# Mutating an antibody Fv against a Chloroflexota pentapeptide repeat protein

The target was a pentapeptide repeat-containing protein from Chloroflexota.

Target sequence: MTTVLITACGPNYDAINGCEIDAKTKCPKVDLSEAVLIEANLSQGDLSGANLSQTDLSGANLIYTDLREANLTDANLTGADLMGADLRDANLTRTNLTGAGYNKFTQFPEGFDVKEAGMSWNGGTAAK

Starting Fv sequence: VH: EVQLLESGPGLVKPSQTLSLTCTVSGGSISSSDYYWSWIRQHPGKGLEWIGYINYDGSTNYNPSLKSRVAMSVDTSKNQFSLTLSSVTAADTAVYYCARNSKARRHFDIWGQGTLVTVSS VL: DIQMTQSPSSLSASVGDRVTIACRASQSISRLLNWYQQKPGKAPKLLIYAAYKLQSGVPSRFSGSGSGTDFTLTISSVRPEDFATYFCQQARSYPRTFGQGTKVDIK

This is the structural model for those sequences.
């Protein structure tokens, strides 16, 4: 293992079910249910179709993460950064998104209400 | 159900090597979901994490003990082991093995513990 | 290493009392904190992980809260089987470190 990549900083999480918990990870359909992934860096990752039910992703970096068709039932995403994330067709039943960041590039399932979920605009002051 | 059981000598002389084995039953030690840890508890005191071993043999040791600790795993016997060299009275403790969840970051299954006394 | 400090070191409670135990980390650990119960002569038993998640099989009278550096374990109504020593443990980084314990005695 080269030390150069370690100094570029990643999360200190172990791999789970063969999925590296790191930026640009490629883990479609992986089972991460009930995992504790607080403040994990999963930016630009492929988690399409993943089972993330009951996970704790609070404060996680999910910028530009592919979450299409992911199961996020009962997951904790409080304060997570979802700028540019793709949540189309994700199951957000009882998902806690309080304070989670989004912008104009974030894509949501049909009928999802960001204000009711308590999400926070991070793309600037335009929403005022 | 998964159970862990510590075994080894209960009395070790100063300067000798403490050696313990943990036998895993009801489940496989060759699991990508877990590290296998040793934790000790000094009489009337708190708990000290010694280190873990993965089933592939890779280890992580508490820096306070690293120069004296070695761990090994025998997947064919479903066992992992601890050695602690150059022991003193300060190493007298109850030694536990524990299952160390990677995904949930906790110790969810513990052995019953074995007292090791370091005495001349 | 991250030091974990518990308070109080011991307390006395009657059956039915609400008990709270505090745990403080020397630096932020987010919510990466676990709680264990230990009865005399027995191994520790996991109660709570990730500060608030109840381990399977643990009674709902146990709850945990906190984030950052300050954490609390609460027993809403103490039962006779709850008289034990309780340890917090940070799960942010290696080495894993434990608080010194809080002994809960019957009054």
């Amino acid at each position: 293992m080269t030390t150069v990549l370690i100094t570029a900083c990643g999360p200190n999480y172990d791999a789970i079910n063969g999925c590296e918990i790191d930026a640009k990870t490629k883990c479609p359909k992986v089972d991460l249910s009930e995992a504790v992934l607080i403040e994990a860096n999963l930016s630009q990752g492929d988690l399409s179709g993943a089972n993330l039910s009951q996970t704790d992703l609070s404060g996680a970096n999910l910028i530009y993460t592919d979450l299409r068709e992911a199961n996020l039932t009962d997951a904790n995403l409080t304060g997570a950064d979802l700028m540019g994330a793709d949540l189309r067709d994700a199951n957000l039943t009882r998902t806690n998104l309080t304070g989670a960041g989004y912008n104009k590039f974030t894509q949501f399932p049909e009928g999802f209400d960001v204000k009711e979920a308590g999400m926070s605009w991070n793309g600037g002051t335009a929403a005022k | 159900e998964v159970q862990l059981l510590e075994s080894g000598p209960g009395l070790v002389k100063p300067s000798q090597t403490l050696s313990l084995t943990c036998t895993v039953s009801g489940g496989s030690i060759s699991s990508s979901d877990y590290y296998w840890s040793w934790i000790r508890q000094h009489p009337g005191k708190g708990l000290e994490w010694i280190g873990y071993i993965n089933y592939d043999g890779s280890t992580n040791y508490n820096p306070s003990l690293k120069s004296r600790v070695a761990m090994s795993v025998d997947t064919s016997k479903n066992q992992f082991s601890l050695t602690l060299s150059s022991v003193t009275a300060a190493d007298t403790a109850v030694y536990y093995c524990a299952r160390n969840s990677k995904a949930r970051r906790h110790f969810d299954i513990w052995g019953q513990g074995t007292l090791v006394t370091v005495s001349s | 290493d991250i030091q974990m400090t518990q308070s109080p070191s011991s307390l006395s409670a009657s059956v039915g009392d609400r008990v709270t135990i505090a745990c403080r980390a020397s630096q932020s650990i987010s919510r990466l904190l676990n709680w264990y119960q230990q009865k005399p002569g027995k191994a520790p038993k996991l109660l709570i992980y990730a500060a608030y998640k109840l381990q399977s099989g643990v009674p709902s009278r146990f709850s945990g809260s906190g984030s950052g550096t300050d954490f609390t374990l609460t027993i809403s109504s103490v039962r006779p089987e709850d008289f034990a020593t309780y340890f917090c443990q940070q799960a942010r980084s290696y080495p894993r470190t434990f608080g010194q314990g809080t002994k809960v005695d019957i009054k």

All structures and binding effects described here came from computation, and none was measured.

## H:K102W + L:Y52R

The first mutant changed both the heavy (H:) and light (L:) chains; target residues carry no prefix, and each chain is numbered sequentially. H:K102 in CDR-H3 rested against D14, while L:Y52 in CDR-L2 hydrogen-bonded to D56 and N76. The pair was expected to hurt, so the starting design remained the baseline. The mutant could not be placed reliably on the target, and neither mutation could be blamed individually.

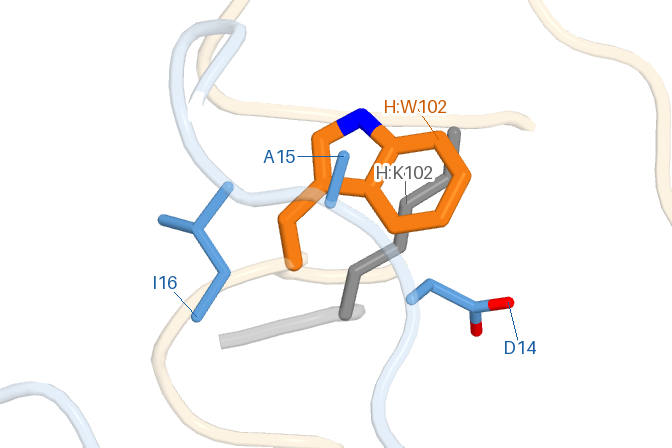
H:K102W beside target D14, A15 and I16, with the old side chain gray, the new one orange and target residues blue. These views use one predicted model apiece and draw its polar contacts as dashes; the text counts only contacts that most of the models share.

## L:S30T

L:S30 in CDR-L1 made a hydrogen bond to E39. Threonine there was expected to hurt and was dropped. Although it retained a hydroxyl, it lost the bond and only grazed I38 and E39. Its extra methyl may have favored an orientation that turned the hydroxyl away from the carboxylate.

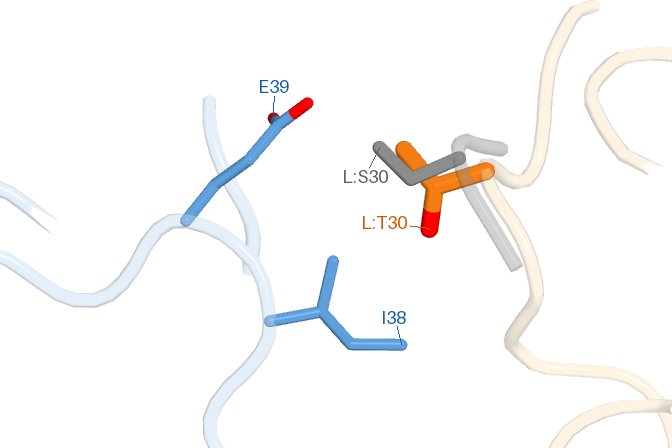
L:S30T with target I38 and E39.

## H:R104L

Leucine replaced a CDR-H3 arginine that lay against E34 and formed a salt bridge with it. This mutation was expected to help, and the mutant became the baseline.

The leucine made only glancing contact with E34, A35 and V36. Elsewhere, L:R31 settled against I38 and L:K53 gained a salt bridge to D56, while L:Y52 lost its hydrogen bond to D56. The benefit may therefore have been indirect, with the smaller residue letting the light chain seat differently.

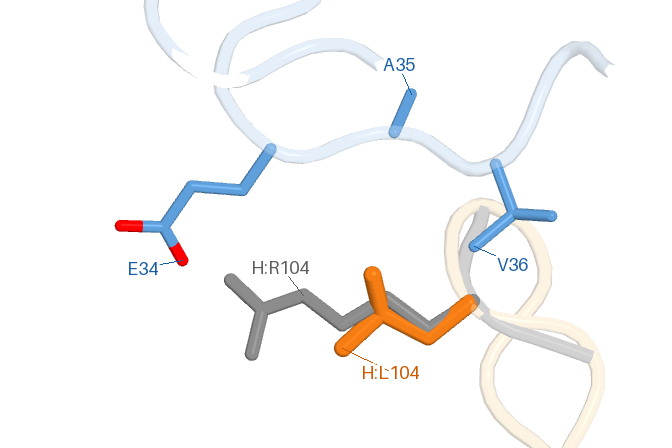
H:R104L with target E34, A35 and V36.

## H:Y35N + L:K53R

H:Y35 in CDR-H1 leaned on D14 and hydrogen-bonded to it, and L:K53 in CDR-L2 lay against D56 in its new salt bridge. Together the mutations were expected to help, and both were carried forward.

H:N35 scarcely reached D14, whereas L:R53 exchanged the salt bridge for hydrogen bonds to the backbone of E34 and Q54. A guanidinium group can span separate carbonyls more readily than a lysine amine, a plausible source of the gain, but neither mutation was tested alone.

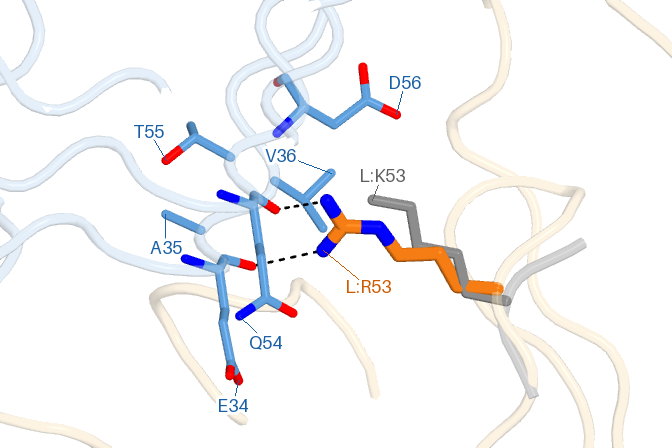
L:K53R with target E34 to V36 and Q54 to D56.

## L:R31K

In CDR-L1, L:R31 packed against I38, formed a salt bridge with D56 and hydrogen-bonded to S58. The change to lysine was expected to hurt, so arginine stayed. Only a faint contact with I38 survived, although H:R105 picked up V36 and L:Y52 regained its bond to D56. Positive charge alone seemed insufficient, probably because engaging D56 and S58 together took arginine's reach and broad head group.

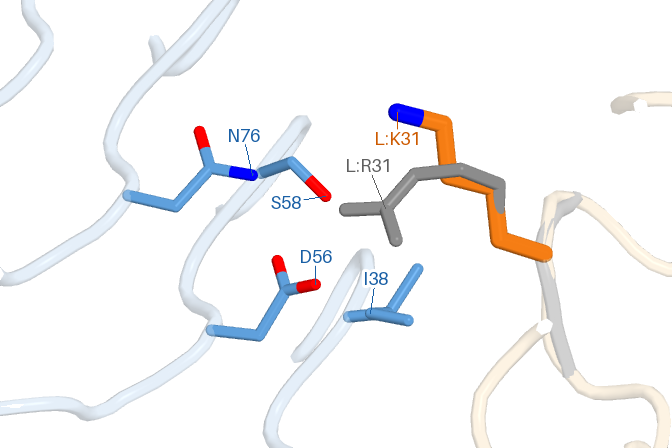
L:R31K with target I38, D56, S58 and N76.

## L:R53D

This mutation reversed the charge of L:R53, which had bonded to the backbone of E34 and Q54. It was expected to hurt badly and was discarded. The aspartate sat close to the like charge of D56 and could not donate hydrogen bonds to carbonyls, so repulsion probably compounded the lost bonding.

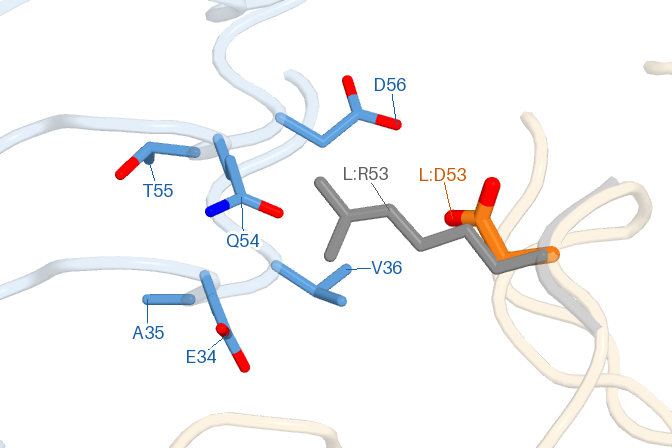
L:R53D with target E34 to V36 and Q54 to D56.

## H:D33R

H:D33 in CDR-H1 only brushed N17. An arginine in its place was expected to hurt, leaving the baseline unchanged. The new side chain was just as marginal against N17, while H:Y52 gained a hydrogen bond to D14 and H:R105 came against V36. These contacts did not explain the setback.

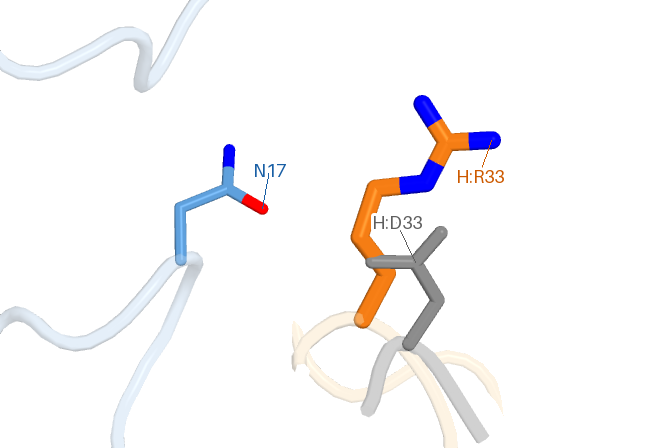
H:D33R with target N17.

## H:L104I

H:L104, in light contact with E34, A35 and V36, was swapped for its isomer. The swap was expected to hurt severely, and leucine was retained. Isoleucine pressed against V36, but L:R53 lost its bond to the E34 backbone. Branching next to the main chain may have crowded a patch shared by CDR-H3 and CDR-L2, gaining local packing at a neighbor's expense.

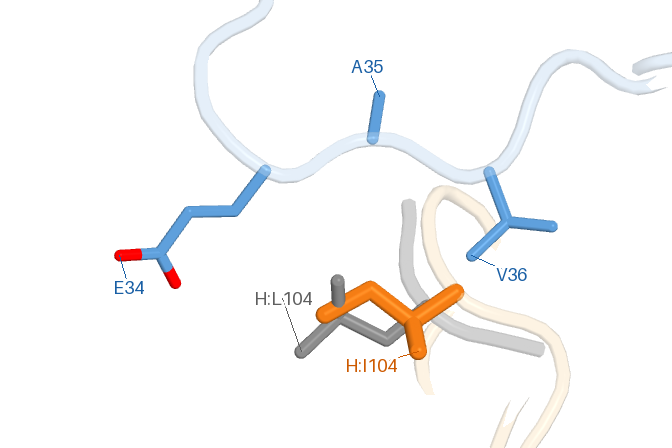
H:L104I with target E34, A35 and V36.

## L:R31Q

Glutamine was tried at L:R31, the arginine that engaged I38, D56 and S58. Expected to hurt a great deal, it was set aside. No dependable model of the complex emerged, so its contacts could not be read. Glutamine is shorter and neutral, which, together with the lysine result, suggested that both charge and geometry mattered here.

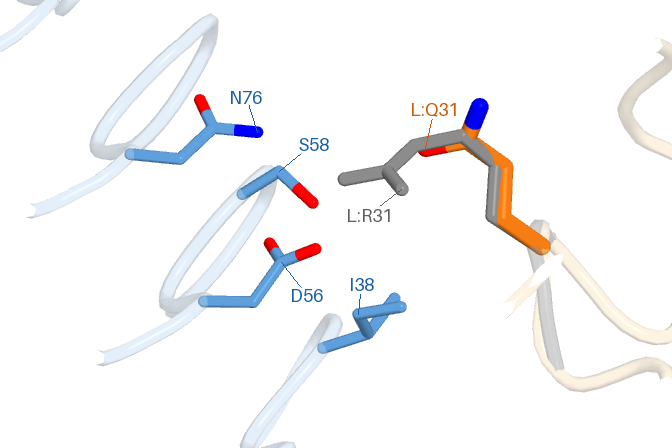
L:R31Q with target I38, D56, S58 and N76.

## H:L104R

This mutant restored the original arginine in place of the leucine that skimmed E34, A35 and V36. The reversion was expected to hurt and was not kept. The salt bridge to E34 returned, yet leucine had now been preferred in two backgrounds. Perhaps the ion pair did not repay the cost of desolvating and ordering a long, charged side chain.

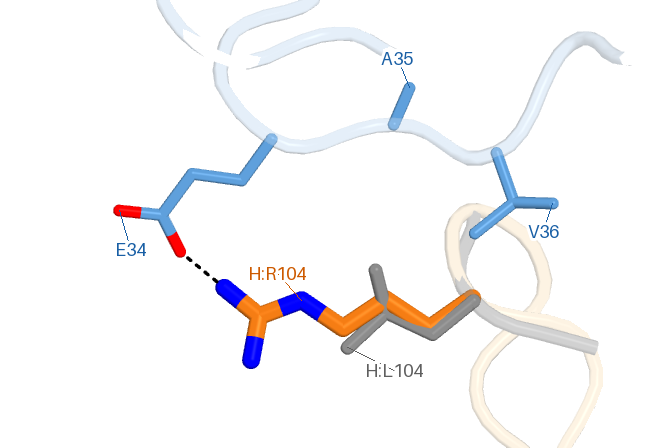
H:L104R with target E34, A35 and V36.

## L:R53Q + L:R92I

Two arginines were replaced together. L:R53 bonded to the backbone of E34 and Q54, and L:R92 in CDR-L3 bonded to the C9 backbone while lying against P11. The combination was expected to hurt greatly, and neither mutation was adopted.

L:Q53 found no consistent partner, and L:I92 kept only the P11 contact. Losing backbone bonds and positive charge against an acidic target could account for this, though the mutant did not separate the two positions.

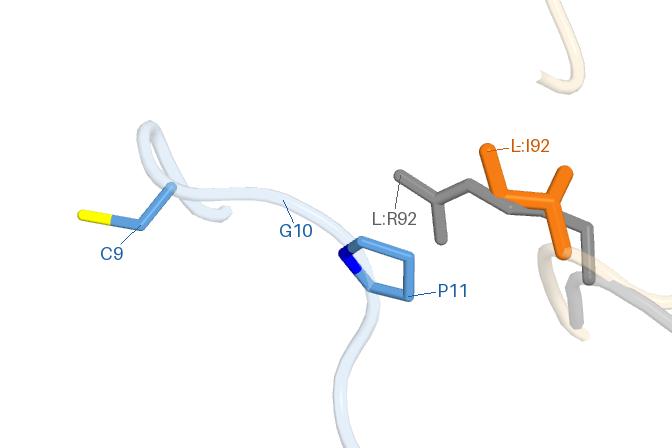
L:R92I with target C9, G10 and P11.

## L:R53L

Here L:R53, with its backbone bonds to E34 and Q54, was changed on its own to leucine. This was expected to hurt substantially, so the baseline stood. Leucine made no lasting contact with the target, and a new contact between H:R105 and V36 did not compensate. Because a neutral residue also fared poorly, the damage from aspartate had probably involved more than repulsion.

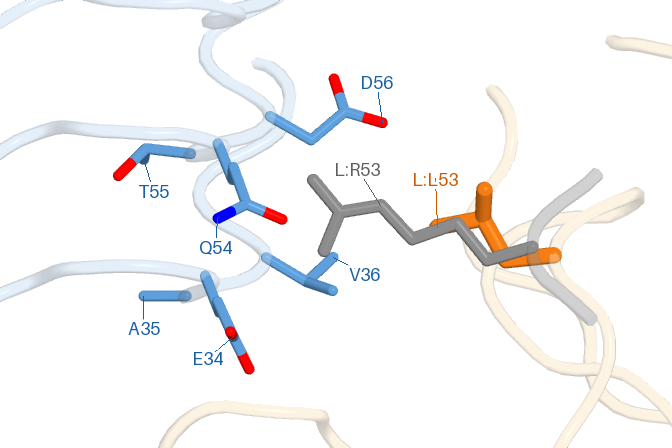
L:R53L with target E34 to V36 and Q54 to D56.

## L:Y49F

The framework residue L:Y49 sat against V36, and phenylalanine removed just its hydroxyl. The mutation was expected to make little difference, and tyrosine stayed in the baseline. The ring still met V36, as H:R105 now did too, while L:R53 lost its bond to the Q54 backbone. The ring thus appeared to be the useful part, as would suit a valine partner.

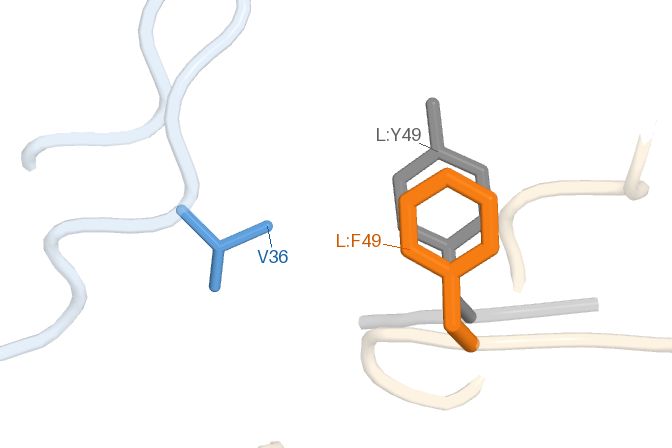
L:Y49F with target V36.

## L:R92V

Valine replaced L:R92, which touched P11 and hydrogen-bonded to the C9 backbone. It was expected to hurt considerably and was rejected. Like isoleucine earlier, valine preserved the P11 contact without the hydrogen bond. With L:R53 intact this time, the loss could be assigned to L:R92V, implying that nonpolar packing could not substitute for arginine's reach, charge or hydrogen bonding.

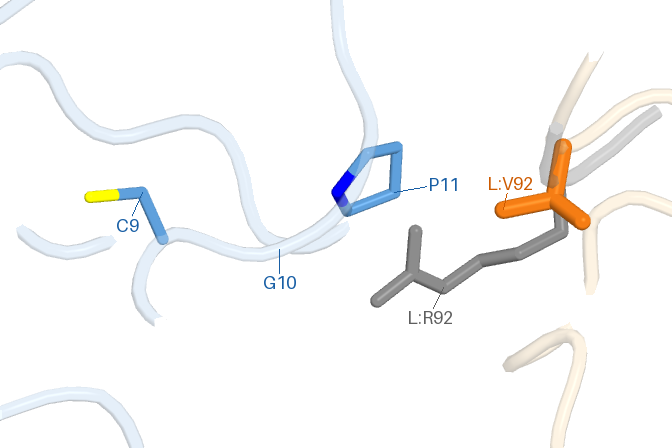
L:R92V with target C9, G10 and P11.

## H:Y55H

H:Y55 in CDR-H2 had no persistent contact with the target. Histidine at this position was expected to help and joined the baseline. It made no regular contact either, so the interface offered no explanation for the gain.

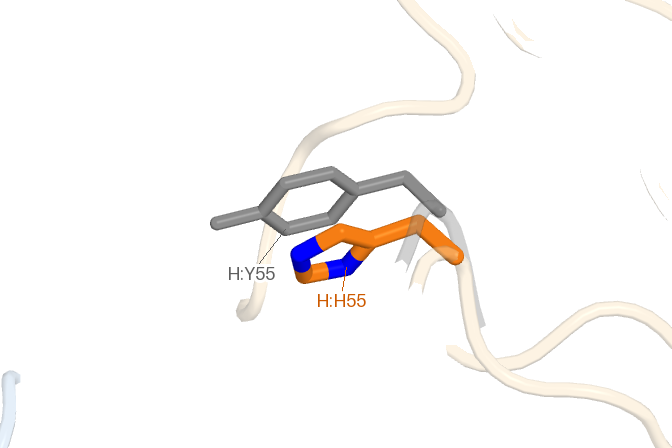
H:Y55H, with no target residue near enough to be drawn.

## The design with H:Y35N + H:Y55H + H:R104L + L:K53R

The best design overall carried these four mutations. It was predicted to be far better than the starting Fv, and its interface was modelled with confidence.

Final sequence: VH: EVQLLESGPGLVKPSQTLSLTCTVSGGSISSSDYNWSWIRQHPGKGLEWIGYINHDGSTNYNPSLKSRVAMSVDTSKNQFSLTLSSVTAADTAVYYCARNSKALRHFDIWGQGTLVTVSS VL: DIQMTQSPSSLSASVGDRVTIACRASQSISRLLNWYQQKPGKAPKLLIYAAYRLQSGVPSRFSGSGSGTDFTLTISSVRPEDFATYFCQQARSYPRTFGQGTKVDIK

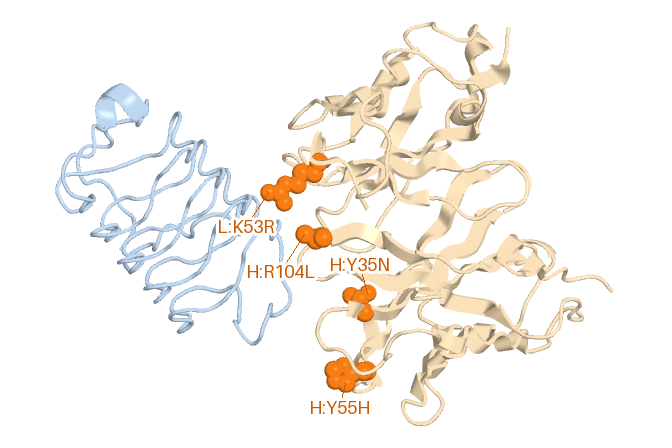
The whole final complex, with the target pale blue, the binder pale orange and side chains that differ from the start as orange spheres.

## What the predictions favored against this target

The predictions favored arginine at three light-chain positions. L:R31 engaged I38, D56 and S58, L:R53 bridged the backbone of E34 and Q54, and L:R92 lay against P11, although its bond to C9 was absent from the final model. Every mutant that put a neutral or acidic residue at one of these sites was expected to hurt greatly, and even lysine fell short in place of L:R31.

Around them, the modelled interface covered V36 with L:A50 and an aromatic ring at L:Y49, where phenylalanine served about as well, and covered P11 and I38 with L:L32. Hydroxyl-bearing L:S30 and L:Y52 bonded to E39 and N76, respectively. In CDR-H3, the small H:A103 touched I16 and paired its backbone with that of V36, H:K102 rested on D14, and H:R105 met Y13 and the N12 backbone.

Positive charge was not favored everywhere, despite the acidic surface: H:L104 was preferred to a salt-bridging arginine, and H:D33R was expected to hurt. The predictions also argued against the beta-branched replacements H:L104I and L:S30T. Overall they favored precisely placed arginines, nonpolar cover for V36 and I38, and neighboring side chains that left those contacts undisturbed.